The target is a DUF4252 domain-containing protein from Bacteroidales. Its site takes in parts of several helices, a set of strands and the adjoining loops.

Target sequence: MKKATLMLVLTMAGSLAASAQDFASRFMMDFSKDTTIHCQTISPKMMEKLVNVHRKNNERAEARQLIAKLKSARIIQGADKPKYFLHAEKMLKHNRQRFIPLNQSTARGNNQIFVRRKEDFIIELIMLNKDSAAGTFTIVNLTGDMDDEFIRVLSGNK

The starting design, an 80-residue minibinder: DDELEKEFIEIVEKAIEGFLKNGEDGPKELQKEIKEFKKIIKKKKDDDDDDDDVKFYKFVLIFAIIFLIIYYFFYSVNNN

Structure prediction before any mutation:
């Protein structure tokens, strides 16, 4: 009974997150017939499981605190084809009020990072990469409540 | 199986801790943990693909790979 009620609530929360549609899910809808580009998803339900593993001590508390700021993660991978990268840039460009470059060095080129903010938090982060040498195209899409500490750690701030 | 789940979460946490240290040690430690994780999943896959534990281990692997990609992304941006 109570497990079924909890699962129903988590399912409804997951459905609401899906209907809000992150960047990666919208990208994959535009390529829904393409079987050569793939998306892997860590749902909010699974992310919660990763965060809430019981602990015996404070070992790795810093890593747990970092993981706890995430709600979901997606990775899109495919071959380096202009149609993928250009479409991703088009999606970012048509939504400039929503998606802001993380900084000037990640606003253009083969490695781009855009964020969506709400108050003092980044609620969605998009990493866009093409690697012509490896022949790969990648999108990483994170959602959650990511603060400046999260970004500083992730970027290896020098 | 709480003990096995805890072991896999510790692998993810250890990998992220290596990532937090910055520099070359982060990616090498993360790659090492991914290799160990793949061996464990391969041993469990002789059972059943619909097992909830197998699905959880798949997500742990995906999560670790995502952080590895993020590291190399920032490494590429920072070492232009």
């Amino acid at each position: 009974m109570k497990k079924a009620t909890l699962m129903l609530v988590l399912t409804m929360a997951g459905s609401l997150a899906a209907s809000a549609q992150d960047f990666a899910s919208r990208f994959m809808m535009d390529f829904s017939k393409d079987t050569t580009i793939h998306c892997q998803t860590i749902s909010p339900k699974m992310m919660e499981k990763l965060v809430n593993v019981h602990r015996k001590n404070n070992e790795r508390a810093e890593a747990r605190q970092l993981i706890a700021k995430l709600k979901s993660a997606r990775i899109i991978q495919g071959a380096d084809k202009p149609k993928y990268f250009l479409h991703a840039e088009k999606m970012l460009k048509h939504n400039r009020q929503r998606f802001i470059p993380l900084n000037q060095s990640t606003a253009r080129g083969n490695n781009q990072i855009f964020v969506r903010r709400k108050e003092d938090f980044i609620i969605e982060l998009i990493m866009l990469n093409k690697d012509s040498a490896a022949g790969t195209f990648t999108i990483v899409n994170l959602t959650g409540d990511m603060d400046d500490e999260f970004i500083r750690v992730l970027s290896g701030n020098k | 199986d709480d003990e096995l789940e805890k072991e896999f979460i510790e692998i993810v946490e250890k990998a992220i801790e290596g990532f937090l240290k910055n520099g070359e040690d982060g990616p090498k430690e993360l790659q090492k943990e991914i290799k160990e994780f793949k061996k464990i999943i391969k041993k469990k896959k002789d059972d059943d693909d619909d097992d909830d534990d197998v699905k959880f281990y798949k997500f742990v692997l995906i999560f670790a790979i995502i952080f590895l990609i993020i590291y190399y992304f920032f490494y590429s941006v920072n070492n232009n």

Every structure and outcome here comes from computation, and nothing has been measured. Each swap is made in the binder and compared with the best design so far. At first that is the starting design, which has no reliably predicted position on the target.

## Design 1: Ile66

What does alanine in place of Ile66 do, given that this helix 3 residue has no established contacts?

The design ranks lower and is set aside. Its placement remains uncertain, so no particular contact explains the cost of the smaller side chain.

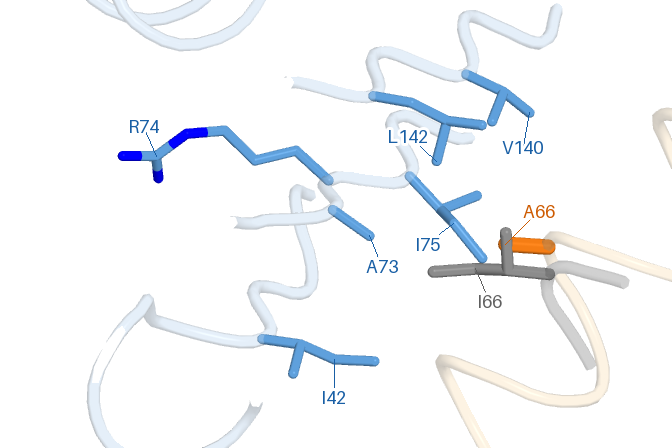
Alanine (orange, new) in place of Ile66 (gray, old), with target residues in blue, including Ile42, Ala73 and Ile75. Here and below, any dashes link polar atoms that lie close in one sampled model; the discussion ignores those that don't recur across predictions.

## Design 2: Glu5

Glu5, in helix 1, likewise has no known partner. How does aspartate in place of Glu5 fare?

Predicted affinity decreases, and glutamate stays. The swap keeps the charge on a shorter side chain, but without a dependable pose the cause is unclear.

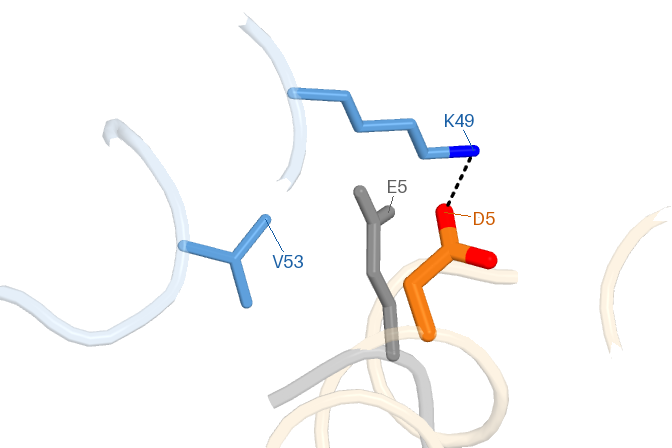
Aspartate in place of Glu5, with target Lys49 and Val53.

## Design 3: Phe19

What follows from aspartate in place of Phe19, a helix 1 residue whose contacts are undefined?

Predicted binding is reduced, so the swap is dropped. The pose is still unresolved, though trading a hydrophobic ring for a charge may cost packing within the binder or against the target.

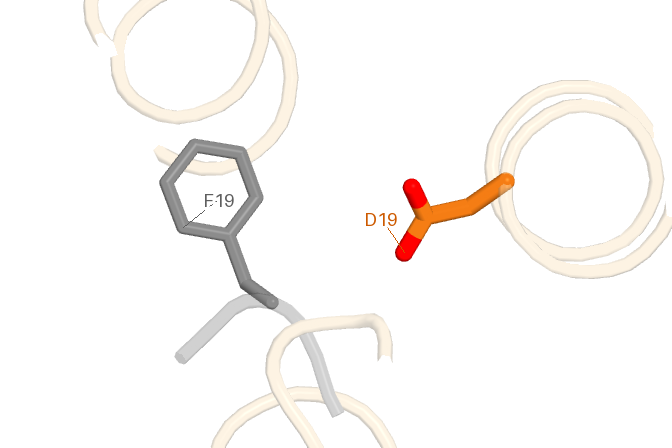
Aspartate in place of Phe19, with the earlier binder overlaid on the new pose and no target residue near enough to show.

## Design 4: Glu17

No partner can be assigned to Glu17 in helix 1. Does glutamine in place of Glu17 matter?

Predicted binding is essentially unchanged, and the starting design stands. The placement stays doubtful, and this charge seems to matter little at this stage.

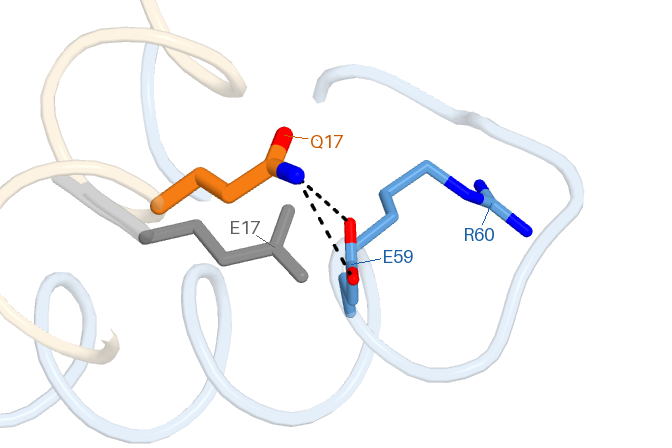
Glutamine in place of Glu17, with target Glu59 and Arg60.

## Design 5: Phe67

Tyrosine in place of Phe67 adds a hydroxyl to a helix 3 ring with no established contacts. What is the effect?

This design ranks lower, and phenylalanine is retained. The hydroxyl might be awkward to bury, but there is no trustworthy pose to support that idea.

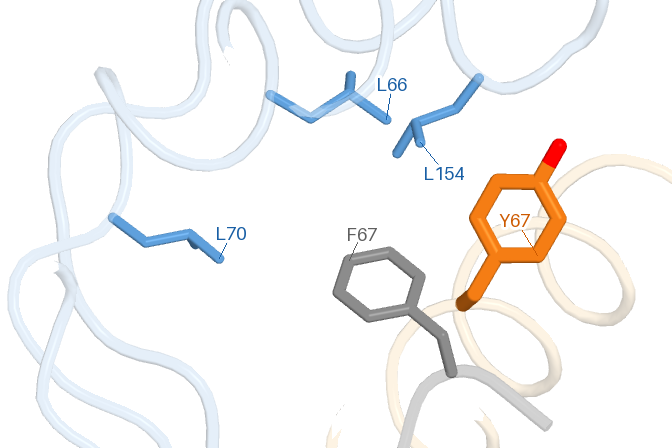
Tyrosine in place of Phe67, with target Leu66, Leu70 and Leu154.

## Design 6: Phe59

What happens with alanine in place of Phe59, another helix 3 ring whose partners are unknown?

The modelled interface improves, making this the best design so far. The binder now has a credible pose, with Ala59 against target Ile42 and Met46. The ring may have been too bulky to let the helix settle there, whereas alanine is small and favors helices.

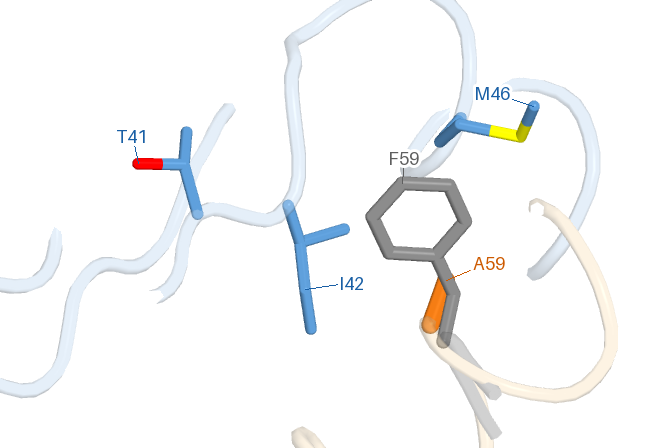
Alanine in place of Phe59, with target Thr41, Ile42 and Met46.

## Design 7: Phe56

Phe56 in helix 3 rests on target Met46, Lys49 and Leu50. How does leucine in place of Phe56 compare?

Predicted affinity decreases, and the swap is discarded. Leucine reaches only target Met46, suggesting that the broader ring is needed to span this patch. Binder Glu13 gains a salt bridge to target Arg60 and leaves target Ala63, which does not make up the loss.

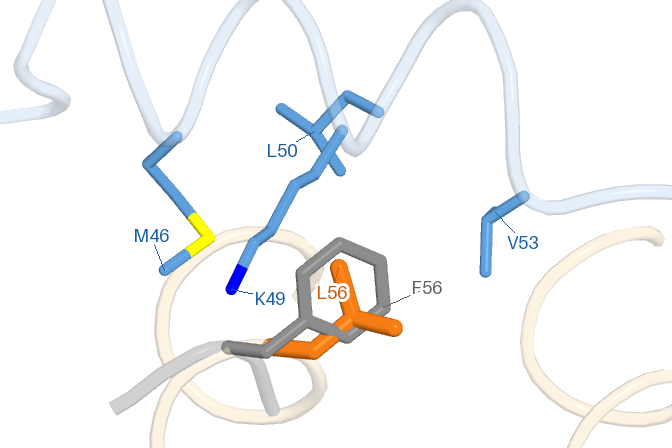
Leucine in place of Phe56, with target Met46, Lys49, Leu50 and Val53.

## Design 8: Ile66

With Ala59 present, binder Ile66 touches Ala73 and Ile75 on a target strand. What does alanine in place of Ile66 do in this setting?

The design ranks lower, so isoleucine stays. The binder can no longer be placed reliably, probably because a methyl group cannot fill the space against the strand.

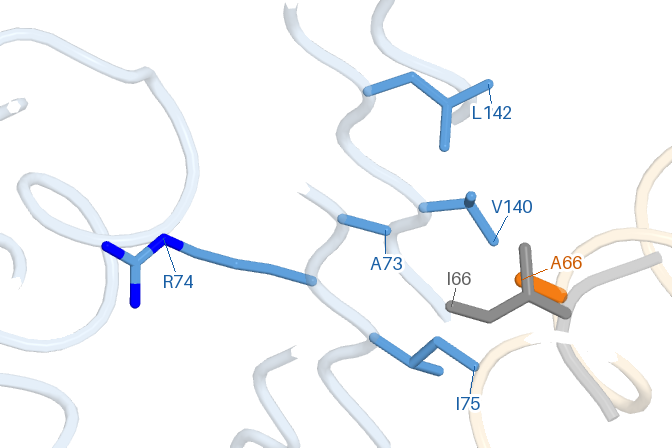
Alanine in place of Ile66, with target residues including Ala73, Ile75 and Val140.

## Design 9: Phe74

Late in helix 3, Phe74 lies against target Ile113, Leu154 and Ser155. What comes of asparagine in place of Phe74?

Predicted binding is sharply reduced, and the swap is rejected. No dependable pose remains. This largely hydrophobic patch likely needs a large, wholly nonpolar side chain, and asparagine is small and polar.

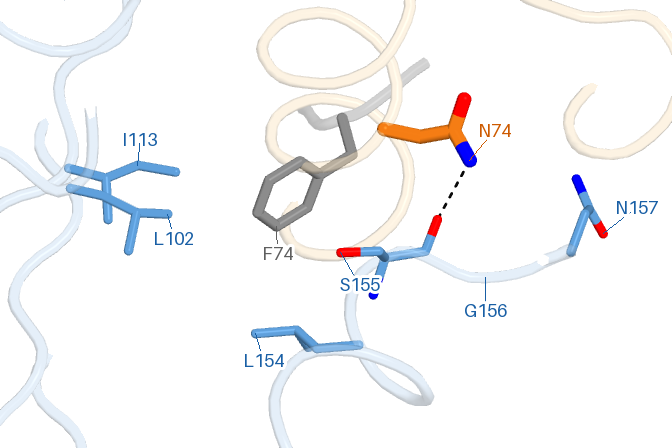
Asparagine in place of Phe74, with target residues including Ile113, Leu154 and Ser155.

## Design 10: Leu20

Leu20 in helix 1 contacts target Glu62 and Val153. Where does isoleucine in place of Leu20 rank?

It ranks about level and is not carried forward. Isoleucine keeps target Glu62 and trades Val153 for Ala63 and Leu66. Among other shifts, binder Ile16 meets target Leu66, while binder Glu10 nears the like charge of target Glu59. Gains and losses plausibly cancel.

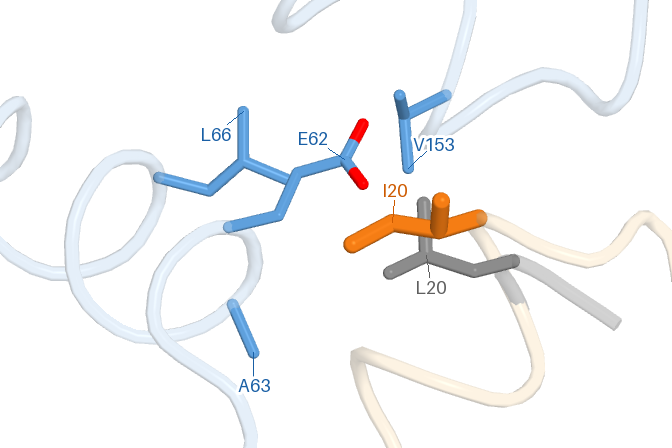
Isoleucine in place of Leu20, with target Glu62, Ala63, Leu66 and Val153.

## Design 11: Phe74

How does the binder respond to tyrosine in place of Phe74, the ring that meets target Ile113, Leu154 and Ser155?

The modelled interface deteriorates badly, so phenylalanine remains. The pose again becomes uncertain. An aromatic ring alone is apparently not enough: the added hydroxyl may crowd the patch or be buried without a hydrogen-bond partner.

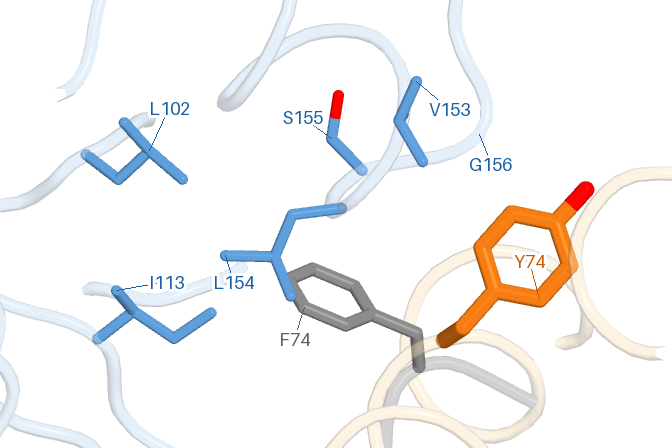
Tyrosine in place of Phe74, with target residues including Leu102, Ile113 and Leu154.

## Design 12: Phe63

Phe63 in helix 3 sits against target Ile42, Ile67 and Leu70. What results from isoleucine in place of Phe63?

Predicted affinity increases, and Ile63 joins Ala59 in the best design so far. It keeps target Ile42 and Ile67 and exchanges Leu70 for Met47. Binder Ala59 and Ile62 gain target Leu50 and Ile75 respectively, although binder Ile70 leaves target Val140. A more compact hydrophobic side chain may let the helix seat better.

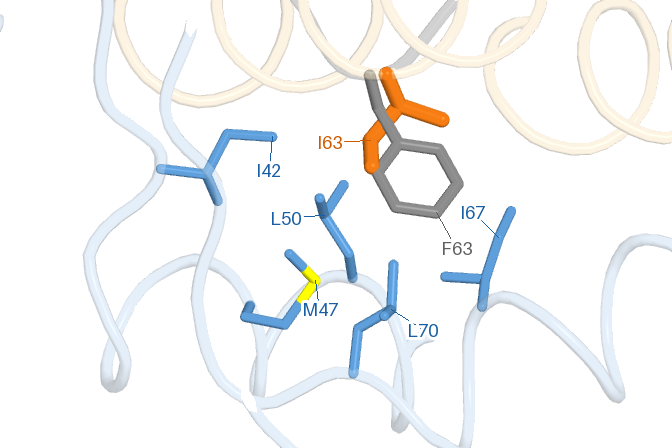
Isoleucine in place of Phe63, with the earlier binder overlaid on the new pose beside target Ile42, Met47, Leu50, Ile67 and Leu70.

## Design 13: Ile69

Ile69 in helix 3 touches the target's strands at Ile75, Thr138 and Val140. What does phenylalanine in place of Ile69 change?

Predicted binding is improved, and the swap is kept. The ring retains target Thr138 and Val140, gives up Ile75, and reaches Met127 and Asn129. Binder Phe73 gains target Asn129 and binder Phe74 gains target Met127, while some contacts earlier in the helix lapse. The broad ring probably covers this part of the sheet better.

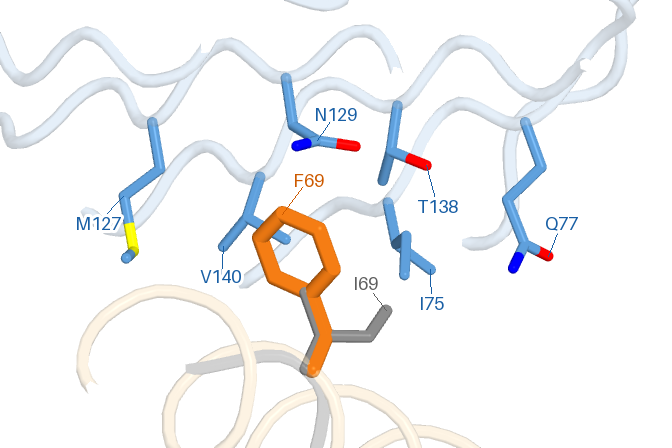
Phenylalanine in place of Ile69, with target residues including Met127, Asn129, Thr138 and Val140.

## Design 14: Glu7

Glu7 in helix 1 makes no consistent contact with the target. What is the effect of alanine in place of Glu7?

The design ranks higher and becomes the best design so far. Ala7 has no lasting partner either, so the benefit seems indirect, perhaps through a steadier or slightly shifted helix. Binder Phe8 now meets target Leu50 and Val53, and binder Glu5 trades its salt bridge with target Lys49 for contact with Val53. Binder Lys6 and Glu10 lose their contacts with target Val53 and Arg55 respectively.

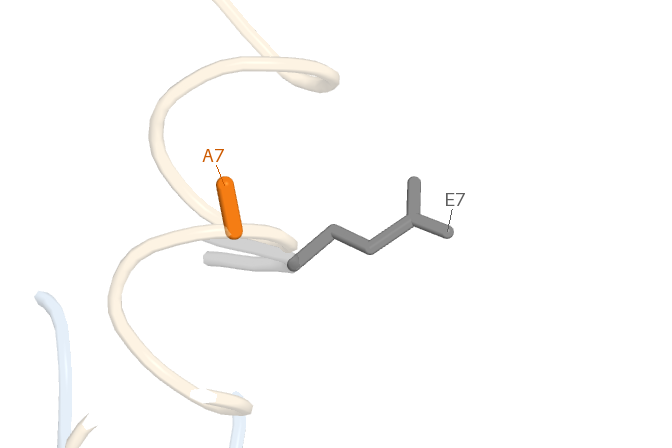
Alanine in place of Glu7, with the earlier binder overlaid on the new pose and no target residue near enough to show.

## Design 15: Phe73

Phe73 in helix 3 lies across target Asn111, Gln112, Ile113, Met127 and Asn129. How does glutamine in place of Phe73 fare?

Predicted affinity decreases steeply, and the swap is dropped. Glutamine still touches target Asn111, Ile113 and Met127, and it hydrogen-bonds to Asn129 and the backbone of Gln112 and Leu128. These bonds probably fail to repay the loss of the ring and the cost of removing water from an amide. Helix 1 contacts also shift, with binder Phe8 leaving target Leu50 and Val53.

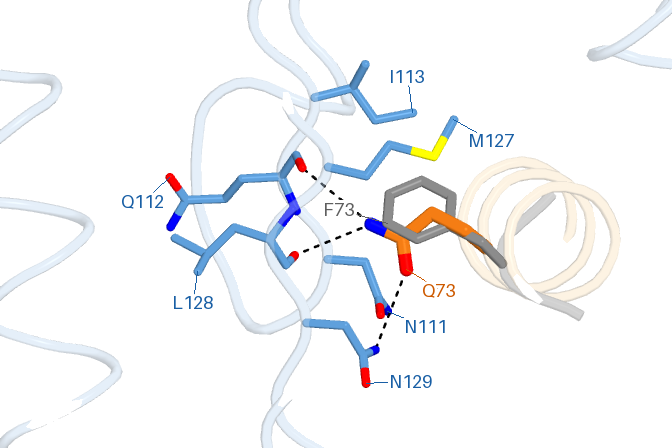
Glutamine in place of Phe73, with target Asn111, Gln112, Ile113, Met127, Leu128 and Asn129.

## Design 16: Ile66

Binder Ile66 now rests on target Ile75. What happens with tryptophan in place of Ile66?

The modelled interface deteriorates greatly, and isoleucine is retained. The binder loses its defined pose, likely because the large indole cannot fit against the strands. Since alanine also ranks lower, this position appears to need an intermediate size.

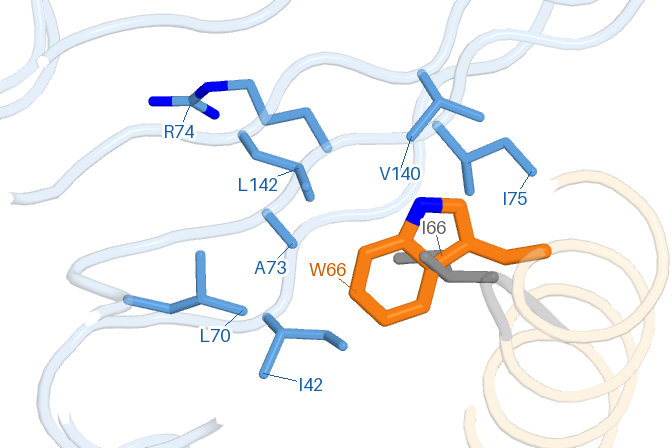
Tryptophan in place of Ile66, with target residues including Ile42, Ala73, Ile75 and Leu142.

## The best design and what the target wants

Design 14 is the best overall, carrying alanine in place of Glu7 and Phe59, isoleucine in place of Phe63, and phenylalanine in place of Ile69. It ranks far higher than the start, and its interface is predicted with confidence.

Its sequence: DDELEKAFIEIVEKAIEGFLKNGEDGPKELQKEIKEFKKIIKKKKDDDDDDDDVKFYKAVLIIAIIFLFIYYFFYSVNNN

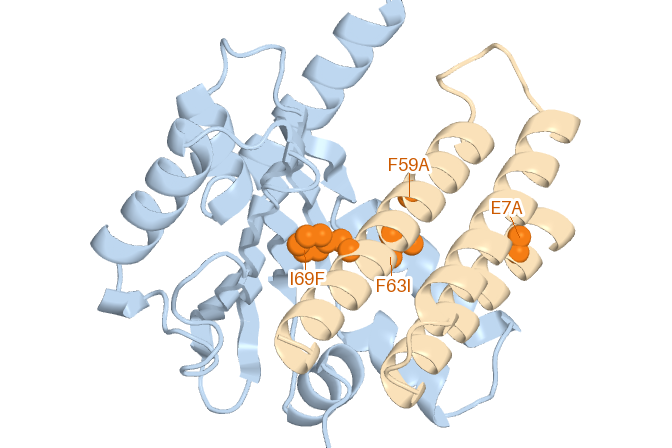
The whole final complex, with the target pale blue, the binder pale orange and the side chains that differ from the start as orange spheres.

The predictions favor a hydrophobic face on binder helix 3, with each side chain sized to its patch. At one end, Phe56 spans target Lys49, Leu50 and Val53. The middle suits small or medium aliphatic residues: Ala59 by target Met46, Ile63 by target Ile42, and Ile66 by target Ile75. The far end suits phenylalanine at binder positions 69, 73 and 74, covering the target surface around Ile113, Met127, Asn129 and Leu154.

Helix 1 adds support in the model, with Phe8 on target Leu50 and Val53, and Phe19 on target Leu66, Val153 and Leu154. Alanine is favored over glutamate at binder position 7, away from direct contact, while position 20 accepts leucine or isoleucine.

In the binder, the predictions argue against large rings at positions 59, 63 and 66, against shrinking Phe56 or Ile66, and against polar replacements for Phe73 or Phe74, even when these add only a hydroxyl or make new hydrogen bonds.